# Reading a nanobody interface on an ArsR family regulator

The target is an ArsR family transcriptional regulator from Halodesulfovibrio, or possibly one domain of it.

Target sequence: MTTHKLPLKMSIAQIFTDQAPRTKHHVFVELKSSYGTEKQFTRDTIENHLMSLKAVGILKAEEARLTARNELVQAYVITSFGLSKLASKLN

The binder is a nanobody of 113 residues, numbered sequentially along its chain rather than by an antibody scheme.

Starting sequence: DVQLQASGGGSVQAGGSLRLSCVASQNLSTYTVWGWYRQVPGSQRERVALILVGYTNYAGSVEGRFTISRDNAKNSIYLQMNNLKPEDSAVYYCRAQYVTAYWGQGTQVTVSS

A model of the two together, with the target as the first chain:
């Protein structure tokens, strides 16, 4: 039985379940093969989702990272509440 | 396309144990959320256990008796079911989710008094 792709925000949240700190750039690269043809798939949209997940407490901010291009980017990591909430939404 | 194969079901007496396995037909992302669900004919499918990379969750009725585990190298999850009760009798299905969700065909567990 085939099912539809998950909403982008859900797939974004799952990337953080290994509890590693990550930026919008990691998320973009990871999901490009799955969502890259969708018009809304941009680093700006991804960061808006990350900020939304932070606002509800699923993610928290980590120290900003400096990229190889000298860009300062926000890193995020999942919270204990976020792991529990994500498991709840998957049910 | 990904196929999940659930196995390890069977008949046991109450108090017995079974170990279920679920294997994916190809490599799945380490971000995959896996789960075991069960269904009795005529009822809704209910979640039994979930496993994420750093988190497990169980239905209250099986907590302390069932343990979900994952082996990423084998693209597999397991459900160790101890102290089985007649109420645990059902078809057990595995599910894997990342970007899309896949379901296994199920394996029958029958627990007799």
């Amino acid at each position: 039985m085939t099912t539809h792709k998950l909403p982008l925000k859900m797939s974004i949240a799952q990337i953080f379940t290994d509890q590693a700190p990550r930026t919008k750039h990691h998320v973009f690269v990871e999901l490009k093969s799955s969502y890259g043809t969708e018009k809304q798939f941009t680093r700006d949209t991804i960061e808006n989702h990350l900020m939304s997940l932070k606002a509800v407490g699923i993610l928290k901010a980590e120290e900003a990272r400096l990229t190889a291009r000298n860009e300062l980017v926000q890193a995020y990591v999942i919270t204990s509440f976020g792991l529990s909430k994500l498991a709840s939404k998957l049910n | 396309d990904v196929q999940l194969q659930a196995s390890g079901g069977g008949s046991v007496q109450a108090g017995g144990s079974l170990r279920l396995s679920c294997v994916a037909s190809q490599n799945l992302s380490t971000y995959t959320v896996w789960g075991w669900y069960r269904q009795v004919p005529g009822s809704q499918r209910e979640r039994v256990a979930l496993i994420l990379v750093g988190y497990t969750n169980y239905a209250g009725s099986v907590e302390g008796r069932f343990t979900i585990s994952r082996d990423n190298a084998k693209n597999s999850i397991y459900l160790q079911m101890n102290n089985l009760k007649p109420e645990d009798s059902a078809v057990y299905y595995c599910r894997a989710q990342y970007v899309t969700a896949y379901w296994g065909q199920g394996t029958q567990v029958t627990v007799s008094s």

The site spans the target's N-terminal loop around K5 and L6, a helical stretch including Q14, I15 and T17, the nearby D18, R22, H26 and E30, and the C-terminal end from L83 to N91. All structures here are predicted, and every verdict on binding is computed from them rather than measured.

Each trial mutates the running best, initially the starting design. Mutated residues are always the binder's, and the partners they touch are the target's.

## V53→G

Binder V53, in CDR2, rests against target D18. Is V53→G neutral for predicted binding?

No, it is beneficial, and becomes the running best. Glycine only grazes T17. Removing a greasy side chain from beside a carboxylate may help, as may a more flexible backbone.

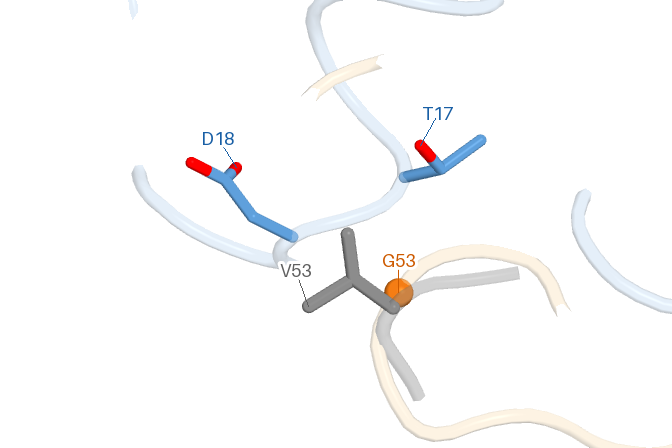
V53→G near T17 and D18, with the old side chain gray, the new one orange and target residues blue. These views use one predicted model apiece and draw its polar contacts as dashes; the text counts only contacts that most of the models share.

## V33→T

V33, in CDR1, lies against Q14 and L90. Is V33→T expected to make the binder stick better?

Yes, and it joins G53 in the running best. Threonine keeps the L90 contact and hydrogen-bonds to Q14. Shaped like valine but carrying a hydroxyl, it seems to suit a spot that is half polar and half hydrophobic.

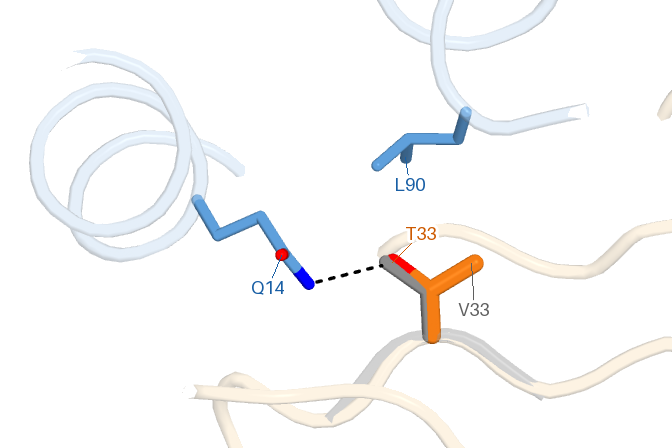
V33→T with target Q14 and L90.

## Y31→R and T33→V

Y31, in CDR1, touches I15, R22 and E30, hydrogen-bonds to R22 and H26, and bonds to Q14 through its backbone. T33 meets Q14 and L90. Do Y31→R and T33→V together make the modelled binder less effective?

Yes, less effective. Arginine forms salt bridges with D18 and E30, but loses the bonds to R22 and H26 and brings positive charge close to R22. Valine gives up threonine's bond to Q14. Either mutation could contribute.

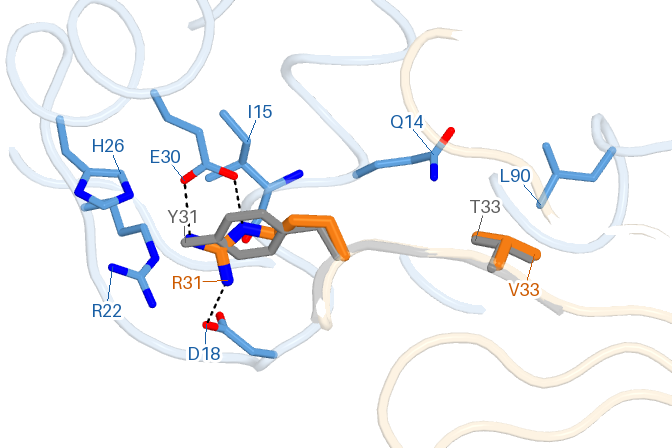
Y31→R and T33→V among Q14, D18, R22, H26, E30 and L90.

## Y98→R

Y98, in CDR3, nestles against Q14, I15 and L31 and hydrogen-bonds to E30. Does Y98→R favor predicted binding or disfavor it?

It strongly disfavors it. Arginine merely brushes Q14, E30 and S34, forming no salt bridge. Binder Y31 also loses its bonds to Q14 and H26, so the tyrosine at 98 may help hold CDR1 in place.

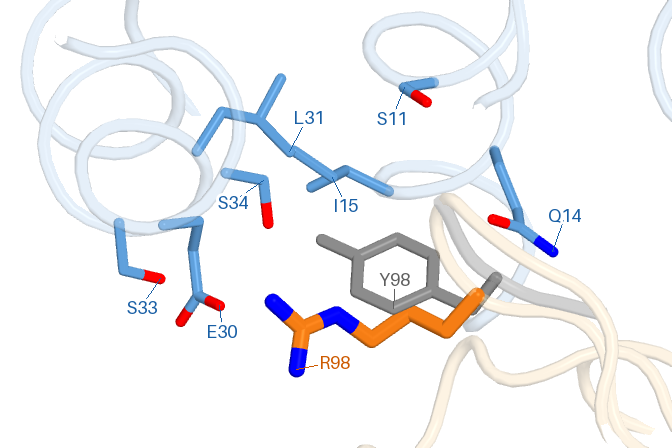
Y98→R near Q14, I15, E30, L31 and S34.

## Y31→F

Y31→F removes only the hydroxyl from the tyrosine that bonds to R22 and H26. Is that neutral in the prediction?

No, it is very detrimental. The model cannot place this variant reliably, leaving no new contacts to read. The hydroxyl's bonds probably matter, and arginine lacked them too.

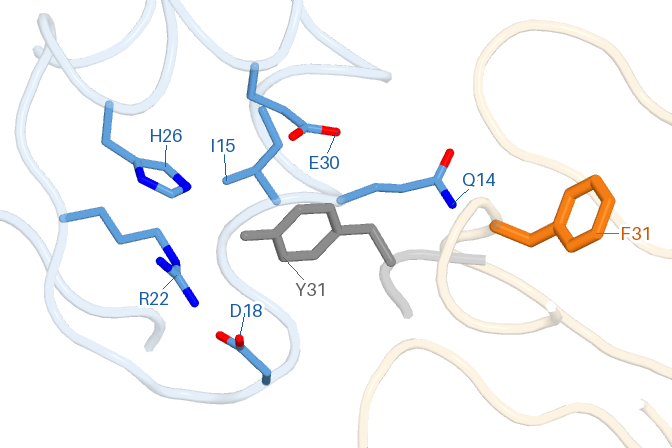
Y31→F laid onto the earlier pose, near R22, H26 and E30.

## T100→E

T100, in CDR3, leans on K5. Does T100→E improve predicted binding?

No, it stays roughly where it was, and T100 is retained. Glutamate also leans on K5 without forming a salt bridge. Opposite charges side by side need not pair.

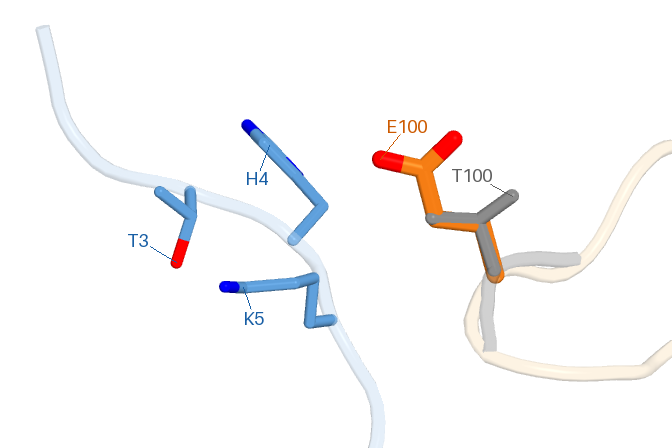
T100→E beside T3, H4 and K5.

## L52→F

L52, in CDR2, sits against T17 and L86. Does L52→F leave the binder less effective in the model?

Yes, far less, and no trustworthy binding arrangement emerges. A rigid ring may fit poorly where the branched leucine sits.

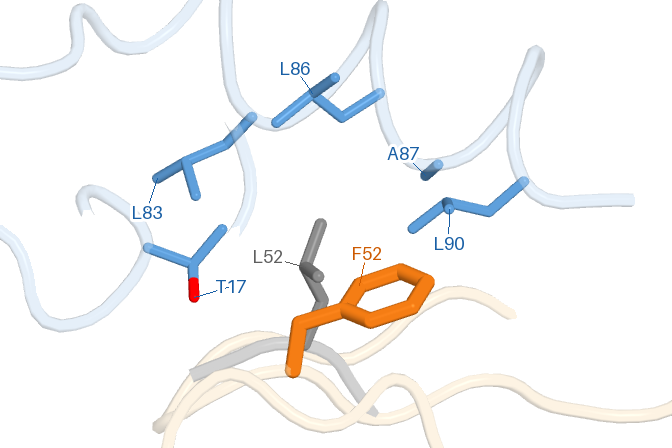
L52→F laid onto the earlier pose, near T17 and L86.

## Q97→G

Q97, in CDR3, touches L6 and bonds to Q14 through its backbone. Does Q97→G help or hinder computed binding?

It hinders it greatly. The binder shifts, glycine only skims L90, and binder Y31 loses its hold on Q14, I15 and H26. New bonds elsewhere do not compensate. Glycine probably both removes packing and loosens the loop.

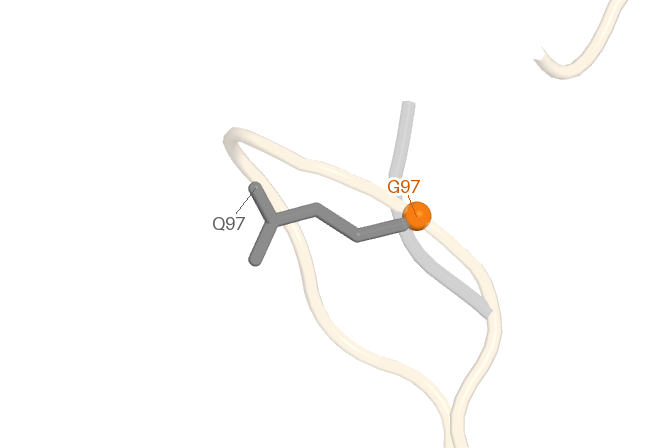
Q97→G, with the old binder laid onto the new pose and no target residue close enough to draw.

## Y55→V

Y55, in CDR2, covers L83, S84 and A87. Is Y55→V a neutral change for predicted binding?

No, it is detrimental. Valine keeps only faint contact with L83, and is likely too short to cover this helix face.

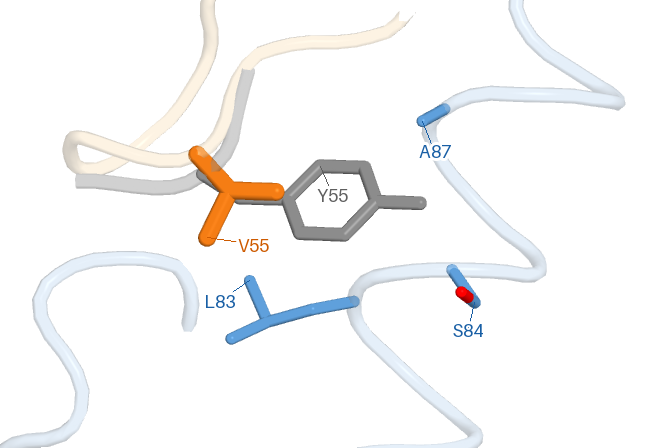
Y55→V against L83, S84 and A87.

## Y98→H

Y98→H puts a smaller ring in place of the tyrosine that meets Q14, I15, L31 and E30. Is the binder predicted to hold on better?

No, much worse. Histidine scarcely reaches Q14, the E30 bond is gone, and binder Y31 again loses H26. Aromatic character alone appears insufficient.

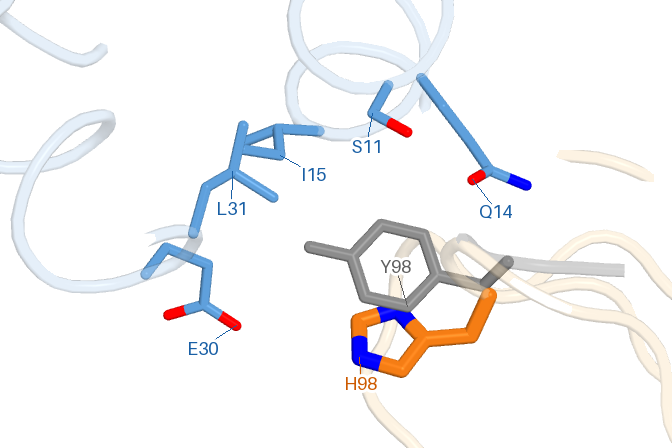
Y98→H near Q14, I15, E30 and L31.

## Y98→T

Y98→T offers a hydroxyl on a short side chain instead of the ring that reaches E30. Does it weaken modelled binding?

Yes, though less severely than arginine or histidine. Threonine only brushes L6 and Q14. With all three replacements, binder T30 gains D18 while Y31 loses H26, suggesting that CDR1 resettles without tyrosine's packing and reach. The contacts do not explain why threonine costs less.

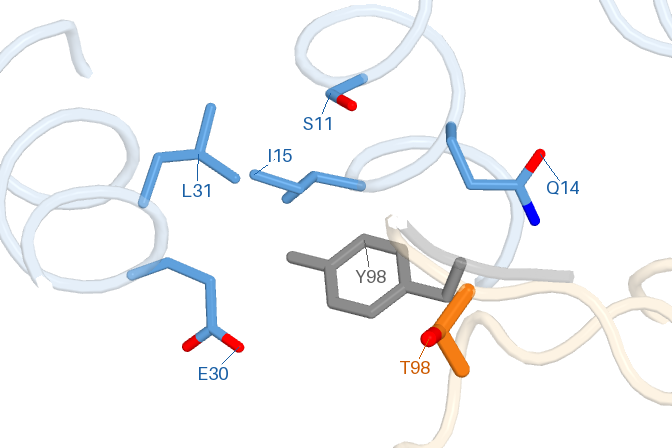
Y98→T near Q14, I15, E30 and L31.

## L52→S

L52→S puts a small polar residue where leucine meets T17 and L86. Which way does predicted binding move?

Sharply down, and the binder's position is too uncertain to interpret. Serine presumably leaves the hydrophobic space unfilled.

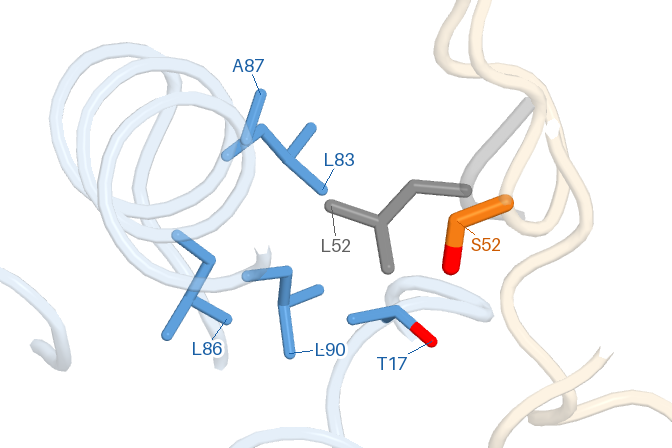
L52→S laid onto the earlier pose, near T17 and L86.

## L52→T

L52→T brings both a methyl and a hydroxyl to leucine's place by T17 and L86. Is it neutral in the model?

No, it is very detrimental. Threonine hydrogen-bonds to T17 but loses L86, and binder Y55 loses A87. Taken with phenylalanine and serine, this suggests a need for leucine's particular size and hydrophobic shape.

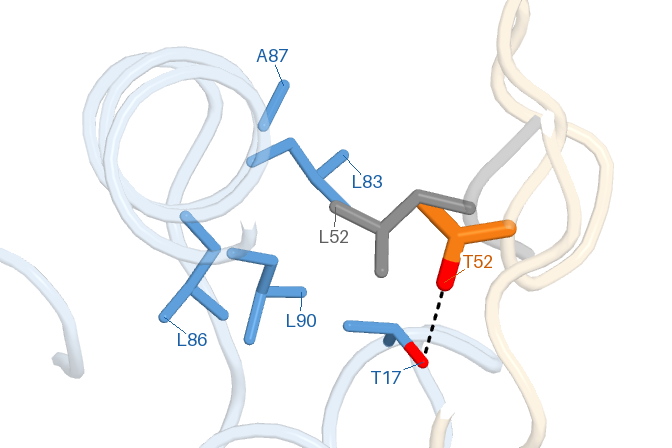
L52→T near T17, L86 and A87.

## V99→Y

V99, in CDR3, tucks against K5, S34 and Y35, and its backbone bonds to that of L6. Should we expect V99→Y to tighten binding?

No, the prediction is much worse. Tyrosine keeps the L6 bond, bonds to the E30 backbone and touches L31 and S34, but leaves K5 and Y35. Binder Y98 loses Q14 and I15, so the added bulk probably displaces its neighbor.

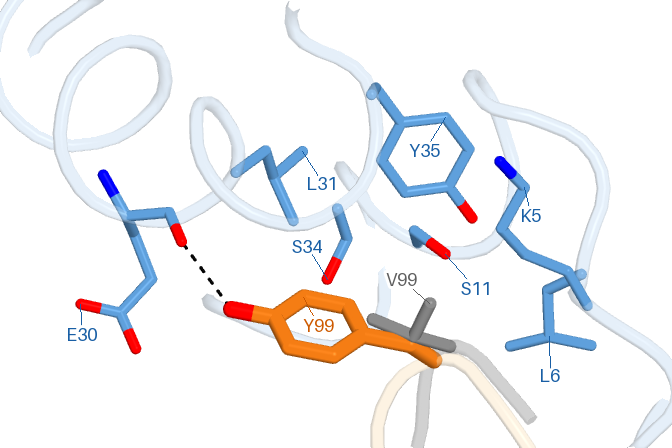
V99→Y among K5, L6, E30, L31, S34 and Y35.

## T100→R and A101→S

In CDR3, T100 rests on K5, while A101 has no steady target contact. Do T100→R and A101→S make the binder less effective in the prediction?

No, more effective, and both enter the running best. Arginine keeps K5 and bonds to the T3 backbone, while serine grazes T3. Binder Q97 trades L6 for contact with L90 and a bond to its backbone. These backbone bonds may explain the gain, but neither mutation can be credited alone.

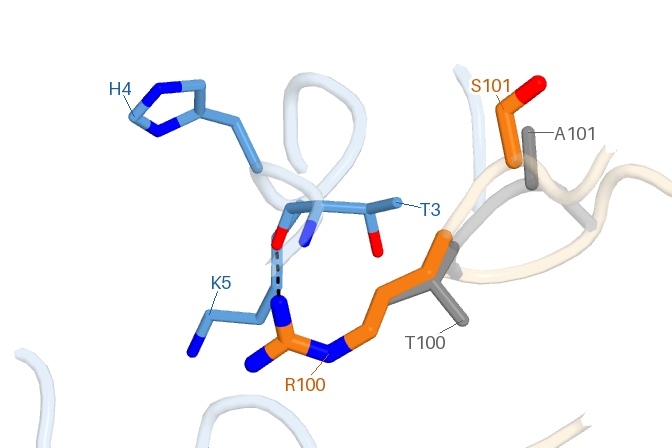
T100→R and A101→S beside T3, H4 and K5.

## T32→R and Y98→R

T32, in CDR1, lightly touches Q14, while Y98 contacts Q14 and I15 and bonds to E30. Do T32→R and Y98→R favor computed binding or disfavor it?

They strongly disfavor it. R32 touches Q14 and I15 and forms salt bridges with D18 and E30, but sits near the like-charged R22. R98 makes only a backbone bond to Q14, and binder Y31 loses Q14 and I15. Y98→R was already costly alone, so the effect of R32 remains unclear.

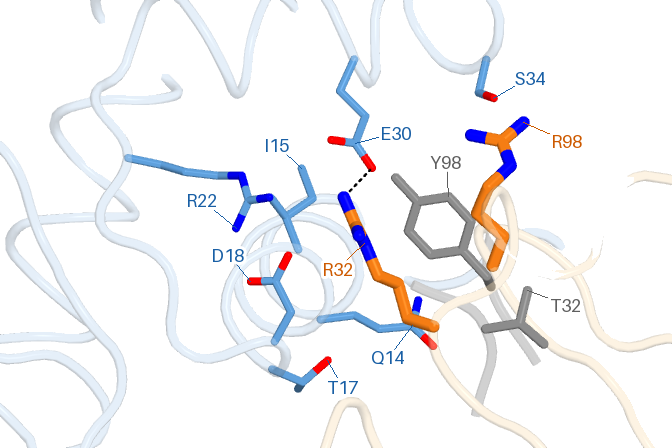
T32→R and Y98→R among Q14, I15, D18, R22 and E30.

## What the target wants

The best design overall carries V33→T, V53→G, T100→R and A101→S. It is predicted to bind far better than the start, with a confidently modelled interface.

Final sequence: DVQLQASGGGSVQAGGSLRLSCVASQNLSTYTTWGWYRQVPGSQRERVALILGGYTNYAGSVEGRFTISRDNAKNSIYLQMNNLKPEDSAVYYCRAQYVRSYWGQGTQVTVSS

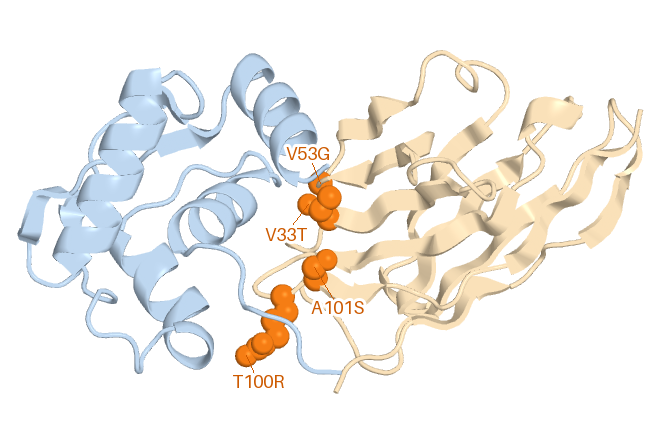
The final complex, with the target pale blue, the binder pale orange and side chains that differ from the start as orange spheres.

The predictions favor tyrosine at binder positions 31 and 98, with rings against Q14 and I15 and hydroxyls reaching R22, H26 and E30. They favor threonine at 33 between Q14 and L90, glutamine over glycine at 97, and a compact valine at 99, whose backbone pairs with L6. Arginine at 100 with serine at 101 extends the contact to T3.

In CDR2, they favor leucine at 52 against T17 and L86, glycine over valine at 53, and a broad ring at 55 over L83, S84 and A87. Binder R47, L50 and R95 also engage the target's C-terminal end, but were never varied.

The predictions discourage replacing those tyrosines or L52, enlarging V99, and giving up fitted contacts for salt bridges to D18 and E30, where R22 waits close by. Here a new polar bond seems to pay only when the surrounding fit survives.